# Fitting a minibinder to a PhyR sigma2 domain protein

The starting design is a 65-residue minibinder that lays a helix, several strands and their loops against a largely helical target, a PhyR sigma2 domain-containing protein from Caenispirillum bisanense.

Target: MLDASALRHHLPRLRRHAYLLTGSRMAADCAVAMAVARLPRDPSRRPQAPSLTAVFRELHAATEQLVCPADDGLPPLHVRLLALPAEQRGLVVLVTVEWVSLDEACAVCDVAPHHGPELLAEGRAALEARYRPGRLSRAL

Starting binder: MKLFVLYESDGLYYAKDEDNNFYIADKDGILKSSAYDPDFIEDILYASLAFAKNGGRPLKVIEVD

The binder's helix runs along target L20, L77 and L127, its strands meet target R16, V97 and W99, and its loop residue Y36 rests by target Y19. All structures here, and all gains, losses and ties, are computational estimates rather than measurements.

Each candidate mutates the template, the best design so far. Mutations are always in the binder, and the partners they touch belong to the target.

## The helix and its neighbors

The first candidate is L45S/Y46L. In the helix, L45 nestles against L20, L77, H78 and L81, while Y46 touches L77, Y131 and P133. What does this mean for target engagement?

Result: Probably much weaker engagement, and no reliable pose emerges. A small polar serine plausibly leaves a greasy patch uncovered, though Y46L may share the blame.

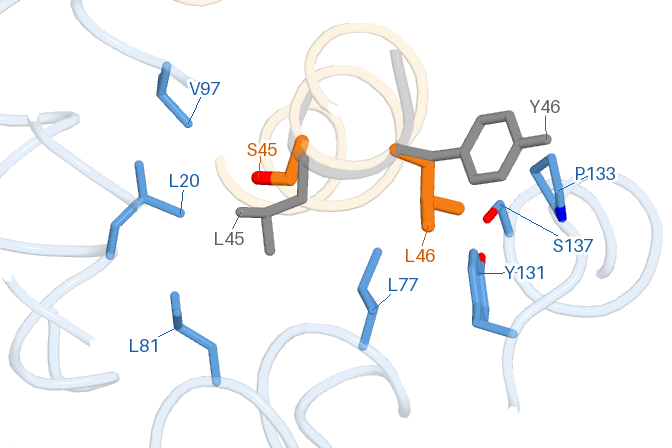
L45S/Y46L laid onto the earlier pose near target L20, L77 and Y131, with old side chains gray, new ones orange and target residues blue. In every panel, a dashed line is a polar contact in that particular model; the text follows the consensus of the predictions, so the two can differ.

Strand residue F22 lies against R16 and V97. How does F22L/Y46P, which also replaces that helix tyrosine, look for binding?

Result: Very poor; predicted binding deteriorates sharply. L22 keeps only R16, P46 touches L77 and L136, and binder E42 loses its hold on L77. Proline lacks the backbone NH a helix needs, making it a likely culprit.

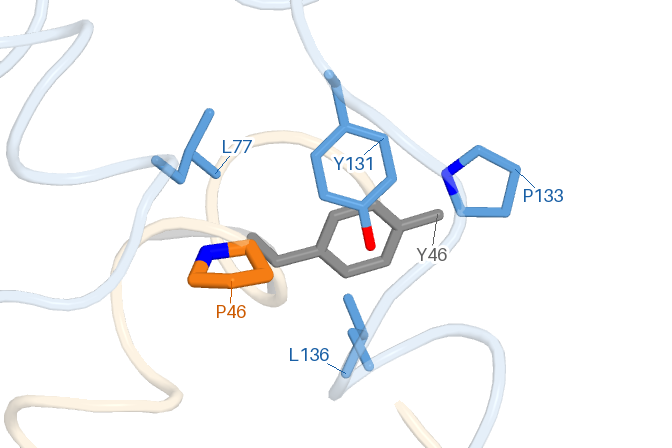
Y46P beside target L77, Y131 and L136.

Strand residue N20 touches R13 and hydrogen-bonds to R16 and E98; helix residue E42 bonds to the backbone of L77 and H78. With N20L/E42F, would the design become a poorer binder?

Result: Yes, a poorer one in the model. L20 of the binder touches R13 and W99, and F42 reaches Y131 and R135. Neither side chain can hydrogen-bond, and the new packing apparently fails to compensate.

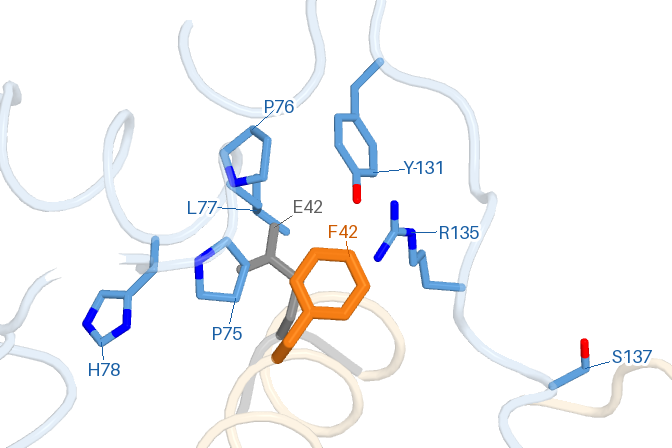
E42F near target P75, L77 and H78.

Next comes K16W/Y36D. Strand residue K16 touches W99 and bonds to V97's backbone. Y36 spreads across R15, Y19, R25, A28 and D29, hydrogen-bonding to the last. What happens to engagement?

Result: It probably weakens. W16 keeps W99 but lacks the bond, and D36 only grazes P12, R15 and R16. A short acid seems a poor substitute for a broad ring, though either mutation could be costly.

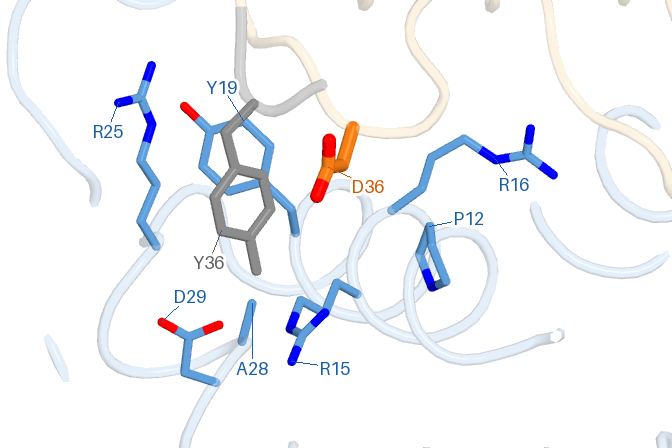
Y36D among target R15, Y19, R25 and D29.

## The far end of the helix

L49 sits against L77, R124, L127 and E128. How does L49M look for binding?

Result: Poor; computed binding declines. Methionine retains the other partners but loses L77. Branched leucine may simply fit this spot better than a flexible, unbranched chain.

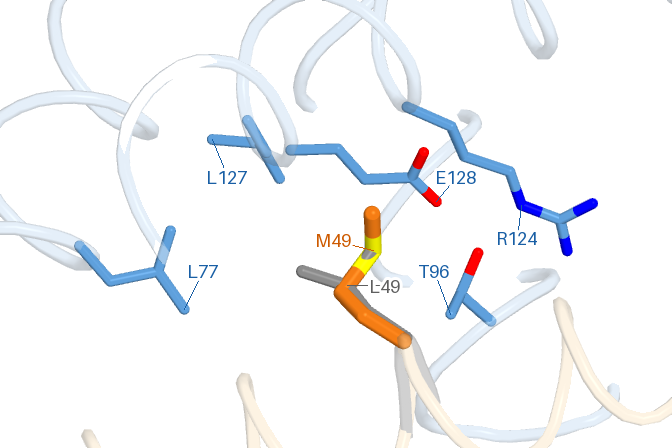
L49M near target L77, R124 and L127.

Its neighbor A50 has no lasting contact with the target. Suppose A50E were present: would the binder be poorer?

Result: No, it is predicted to be better, and A50E enters the template. Binder I41 gains contact with R16, but E50 itself finds no steady partner, so the contacts offer no clear explanation.

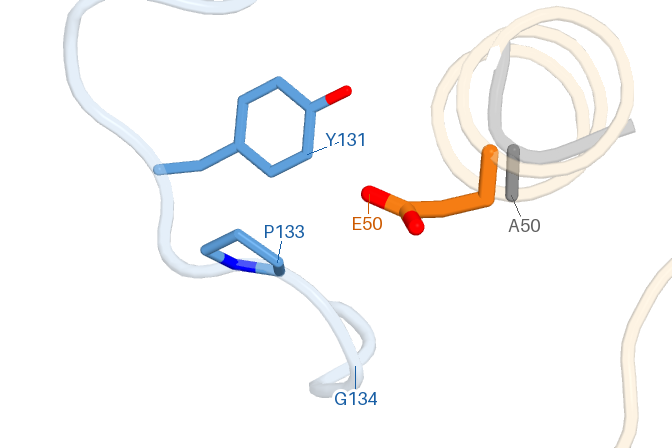
A50E near target Y131, P133 and G134.

## Across the strands and helix

In this template, K16 rests on W99 and helix residue D43 just brushes S137. What does K16M/D43E do to engagement?

Result: It probably weakens it. M16 still touches W99 and E43 reaches L136, but binder N20 loses its hydrogen bonds to E98. Removing lysine's positive charge may unsettle that polar corner.

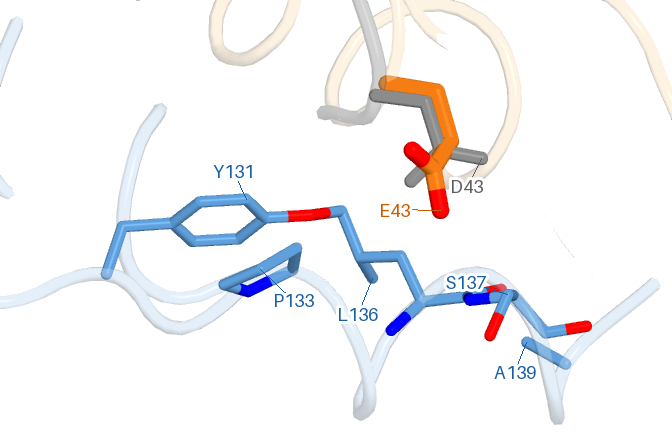
D43E near target L136 and S137.

Strand residue N21 skims R16, and L49 now packs against L77 and L127. How does N21Q/L49Q look?

Result: Very poor, with a large predicted loss. Q21 bonds to H9's backbone, but Q49 hardly meets L77, T96 or L127, and binder E42 loses its bond to H78. A polar amide likely suits this leucine-lined spot badly.

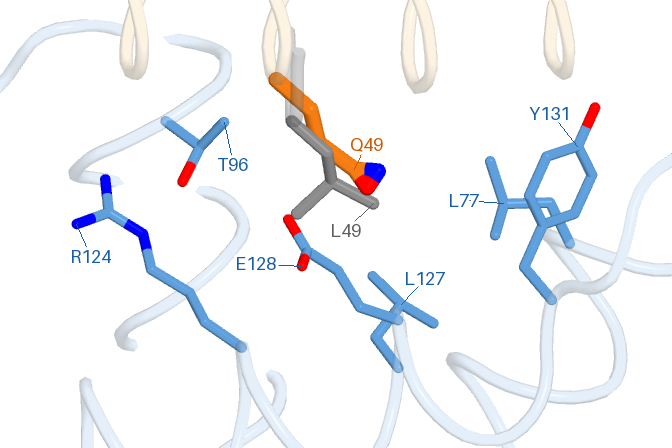
L49Q beside target L77, T96 and L127.

On the strands, Y7 touches L136 and K16 touches W99. Would Y7S/K16Y make a poorer binder?

Result: Yes, far poorer by prediction, with no dependable pose. Shrinking one side chain and enlarging the other could disturb the sheet or its docking; the effects cannot be separated.

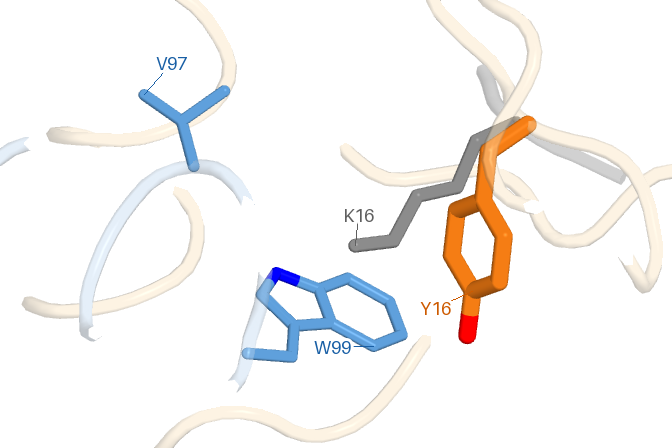
K16Y by target V97 and W99.

N20 touches R13 and bonds to R16 and to both the backbone and side chain of E98. What does N20S alone do to engagement?

Result: It probably weakens it. Serine still bonds to R16 and E98 but misses E98's backbone, while binder Y36 loses its bonds to R25 and D29. Asparagine's longer, polar reach may help position the binder.

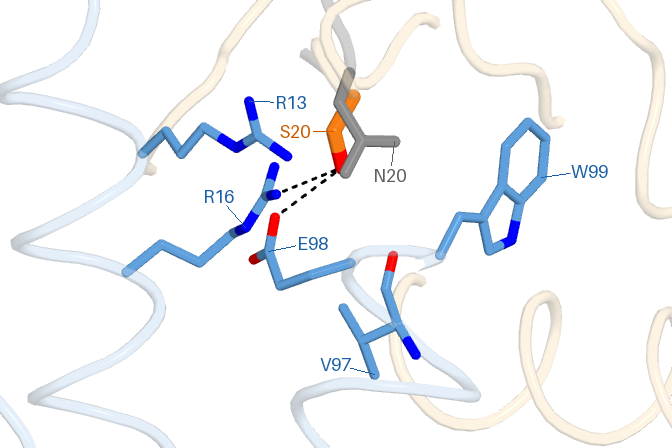
N20S among target R13, R16 and E98.

At the helix's far end, E50 has no steady partner and F51 leans on W99. How does E50A/F51H look?

Result: Unremarkable; predicted binding is about unchanged, and the template stays. Histidine's ring keeps the W99 contact. Undoing A50E shows no clear cost here, so either histidine compensates or glutamate's benefit depends on context.

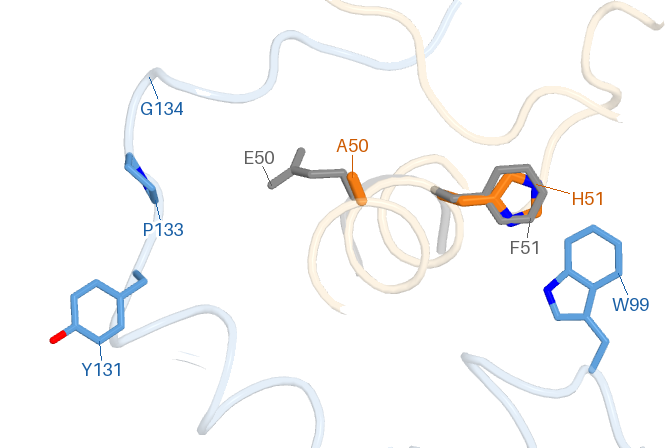
E50A/F51H near target W99, Y131 and P133.

Y7 rests against L136. Suppose Y7R were present: would the binder be poorer?

Result: Yes, the prediction is poorer. Arginine finds no stable partner, and binder E42 loses P76 and its bond to H78. A flat ring seems to suit L136 better than a flexible, charged chain.

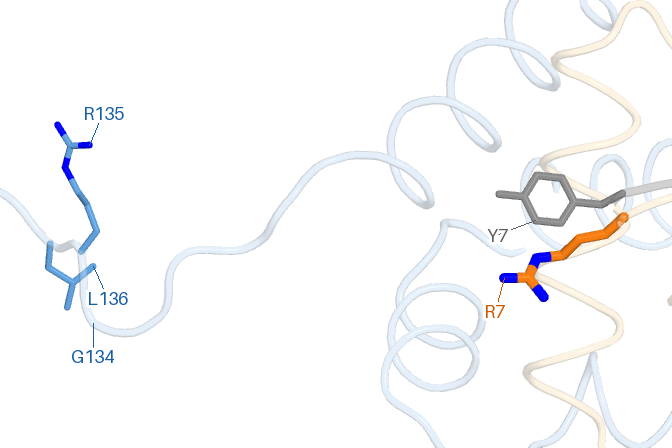
Y7R near target G134, R135 and L136.

## The loops and the helix face

Loop residue A35 lightly touches P12, R16 and Y19, while L45 packs against L77 and L81. What does A35S/L45I mean for engagement?

Result: Probably no change, and neither mutation is kept. S35 remains marginal, while I45 meets L20, L77 and H78. Isoleucine presumably preserves the hydrophobic bulk this patch needs.

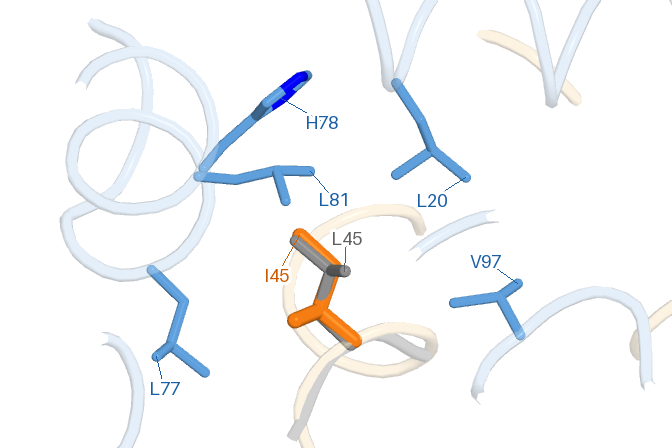
L45I among target L20, L77 and H78.

Loop residue D19 hydrogen-bonds to H9, and helix residue I41 touches R16, Y19 and L20. How does D19Y/I41W look?

Result: Poor; modelled binding deteriorates. The new tyrosine touches H9 without the bond, W41 loses L20, and binder L45 loses L81. Tryptophan may be too bulky here, though the missing bond could matter too.

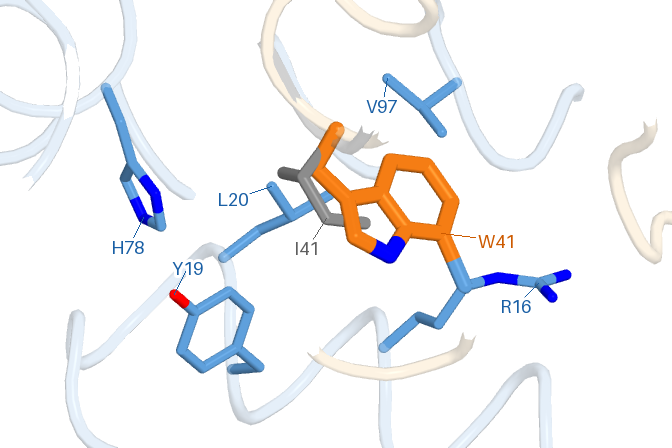
I41W beside target R16, Y19 and L20.

A35 still only skims P12, R16 and Y19, and Y46 now lies on Y131 and L136. Would A35L/Y46I make a poorer binder?

Result: No, a better one by prediction, and both mutations join the template. L35 packs against P12 and R15, I46 keeps tyrosine's partners, and binder I24, L31 and K32 reach L140. Leucine may fill space alanine left open, but neither mutation is tested alone.

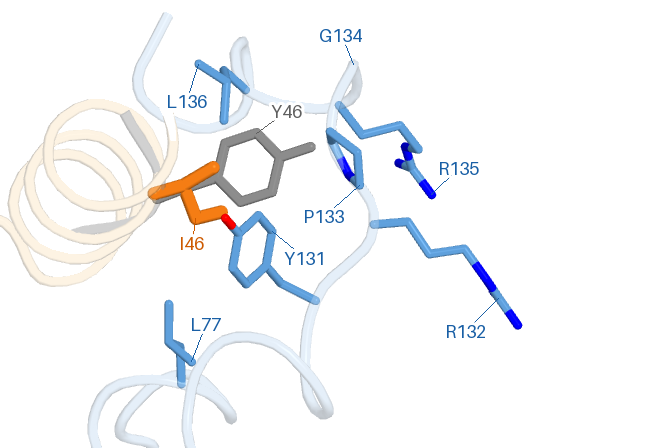
Y46I near target Y131, R135 and L136.

## The strand edge and target W99

Strand residue S9 grazes G134, and F51 sits on W99. What does S9A/F51N do to engagement?

Result: It probably strengthens it, and both are kept. A9 settles against S137. N51 only brushes W99, but binder P58 now packs there. The smaller side chains may allow closer seating, though the credit cannot be divided.

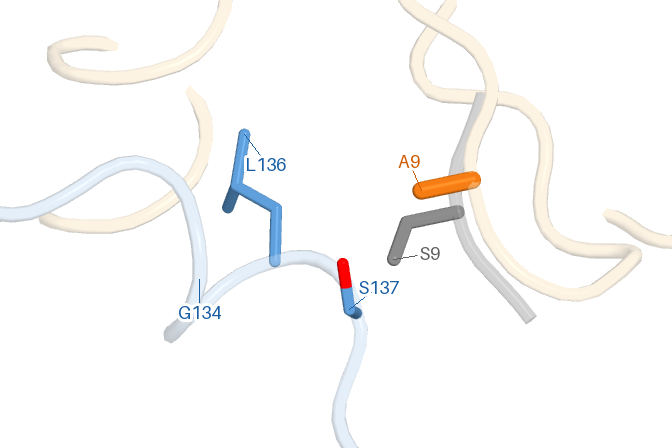
S9A near target G134, L136 and S137.

## What this target wants

The best design carries S9A/A35L/Y46I/A50E/F51N. It has a confidently modelled interface and is predicted to bind far better than the start.

Final binder: MKLFVLYEADGLYYAKDEDNNFYIADKDGILKSSLYDPDFIEDILIASLENAKNGGRPLKVIEVD

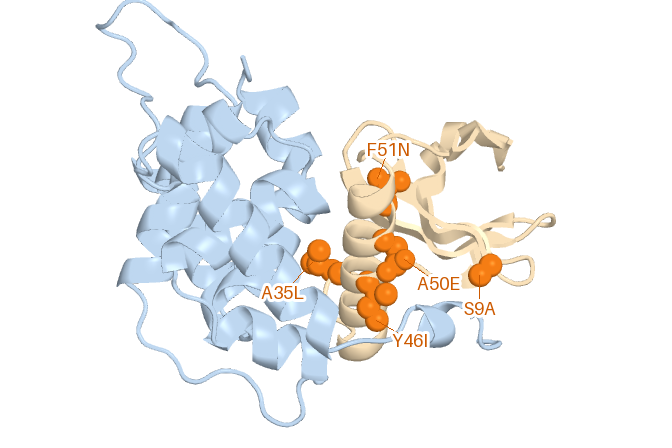
The final complex, with the target pale blue, the binder pale orange and mutated side chains as orange spheres.

The predictions favor a hydrophobic helix face: I41 and leucine or isoleucine at 45 by target L20, isoleucine at 46 by target Y131 and L136, and leucine at 49 by target L127. Around it, they favor binder Y7 on target L136, binder F22 on target V97, and binder L35 and Y36 covering the target from P12 to D29.

Polar side chains appear to position that surface. Binder K16, D19, N20 and E42 hydrogen-bond to target V97, H9, E98 and the L77–H78 backbone, respectively, and in the final model binder E50 bonds to target Y131. Binder position 51 seems to need no ring.

The predictions most directly discourage L49M, N20S and Y7R. Paired mutations also caution against proline in the helix, polar residues at 45 or 49, tryptophan at 41, losing the ring at 36, and trading hydrogen bonds for greasy bulk.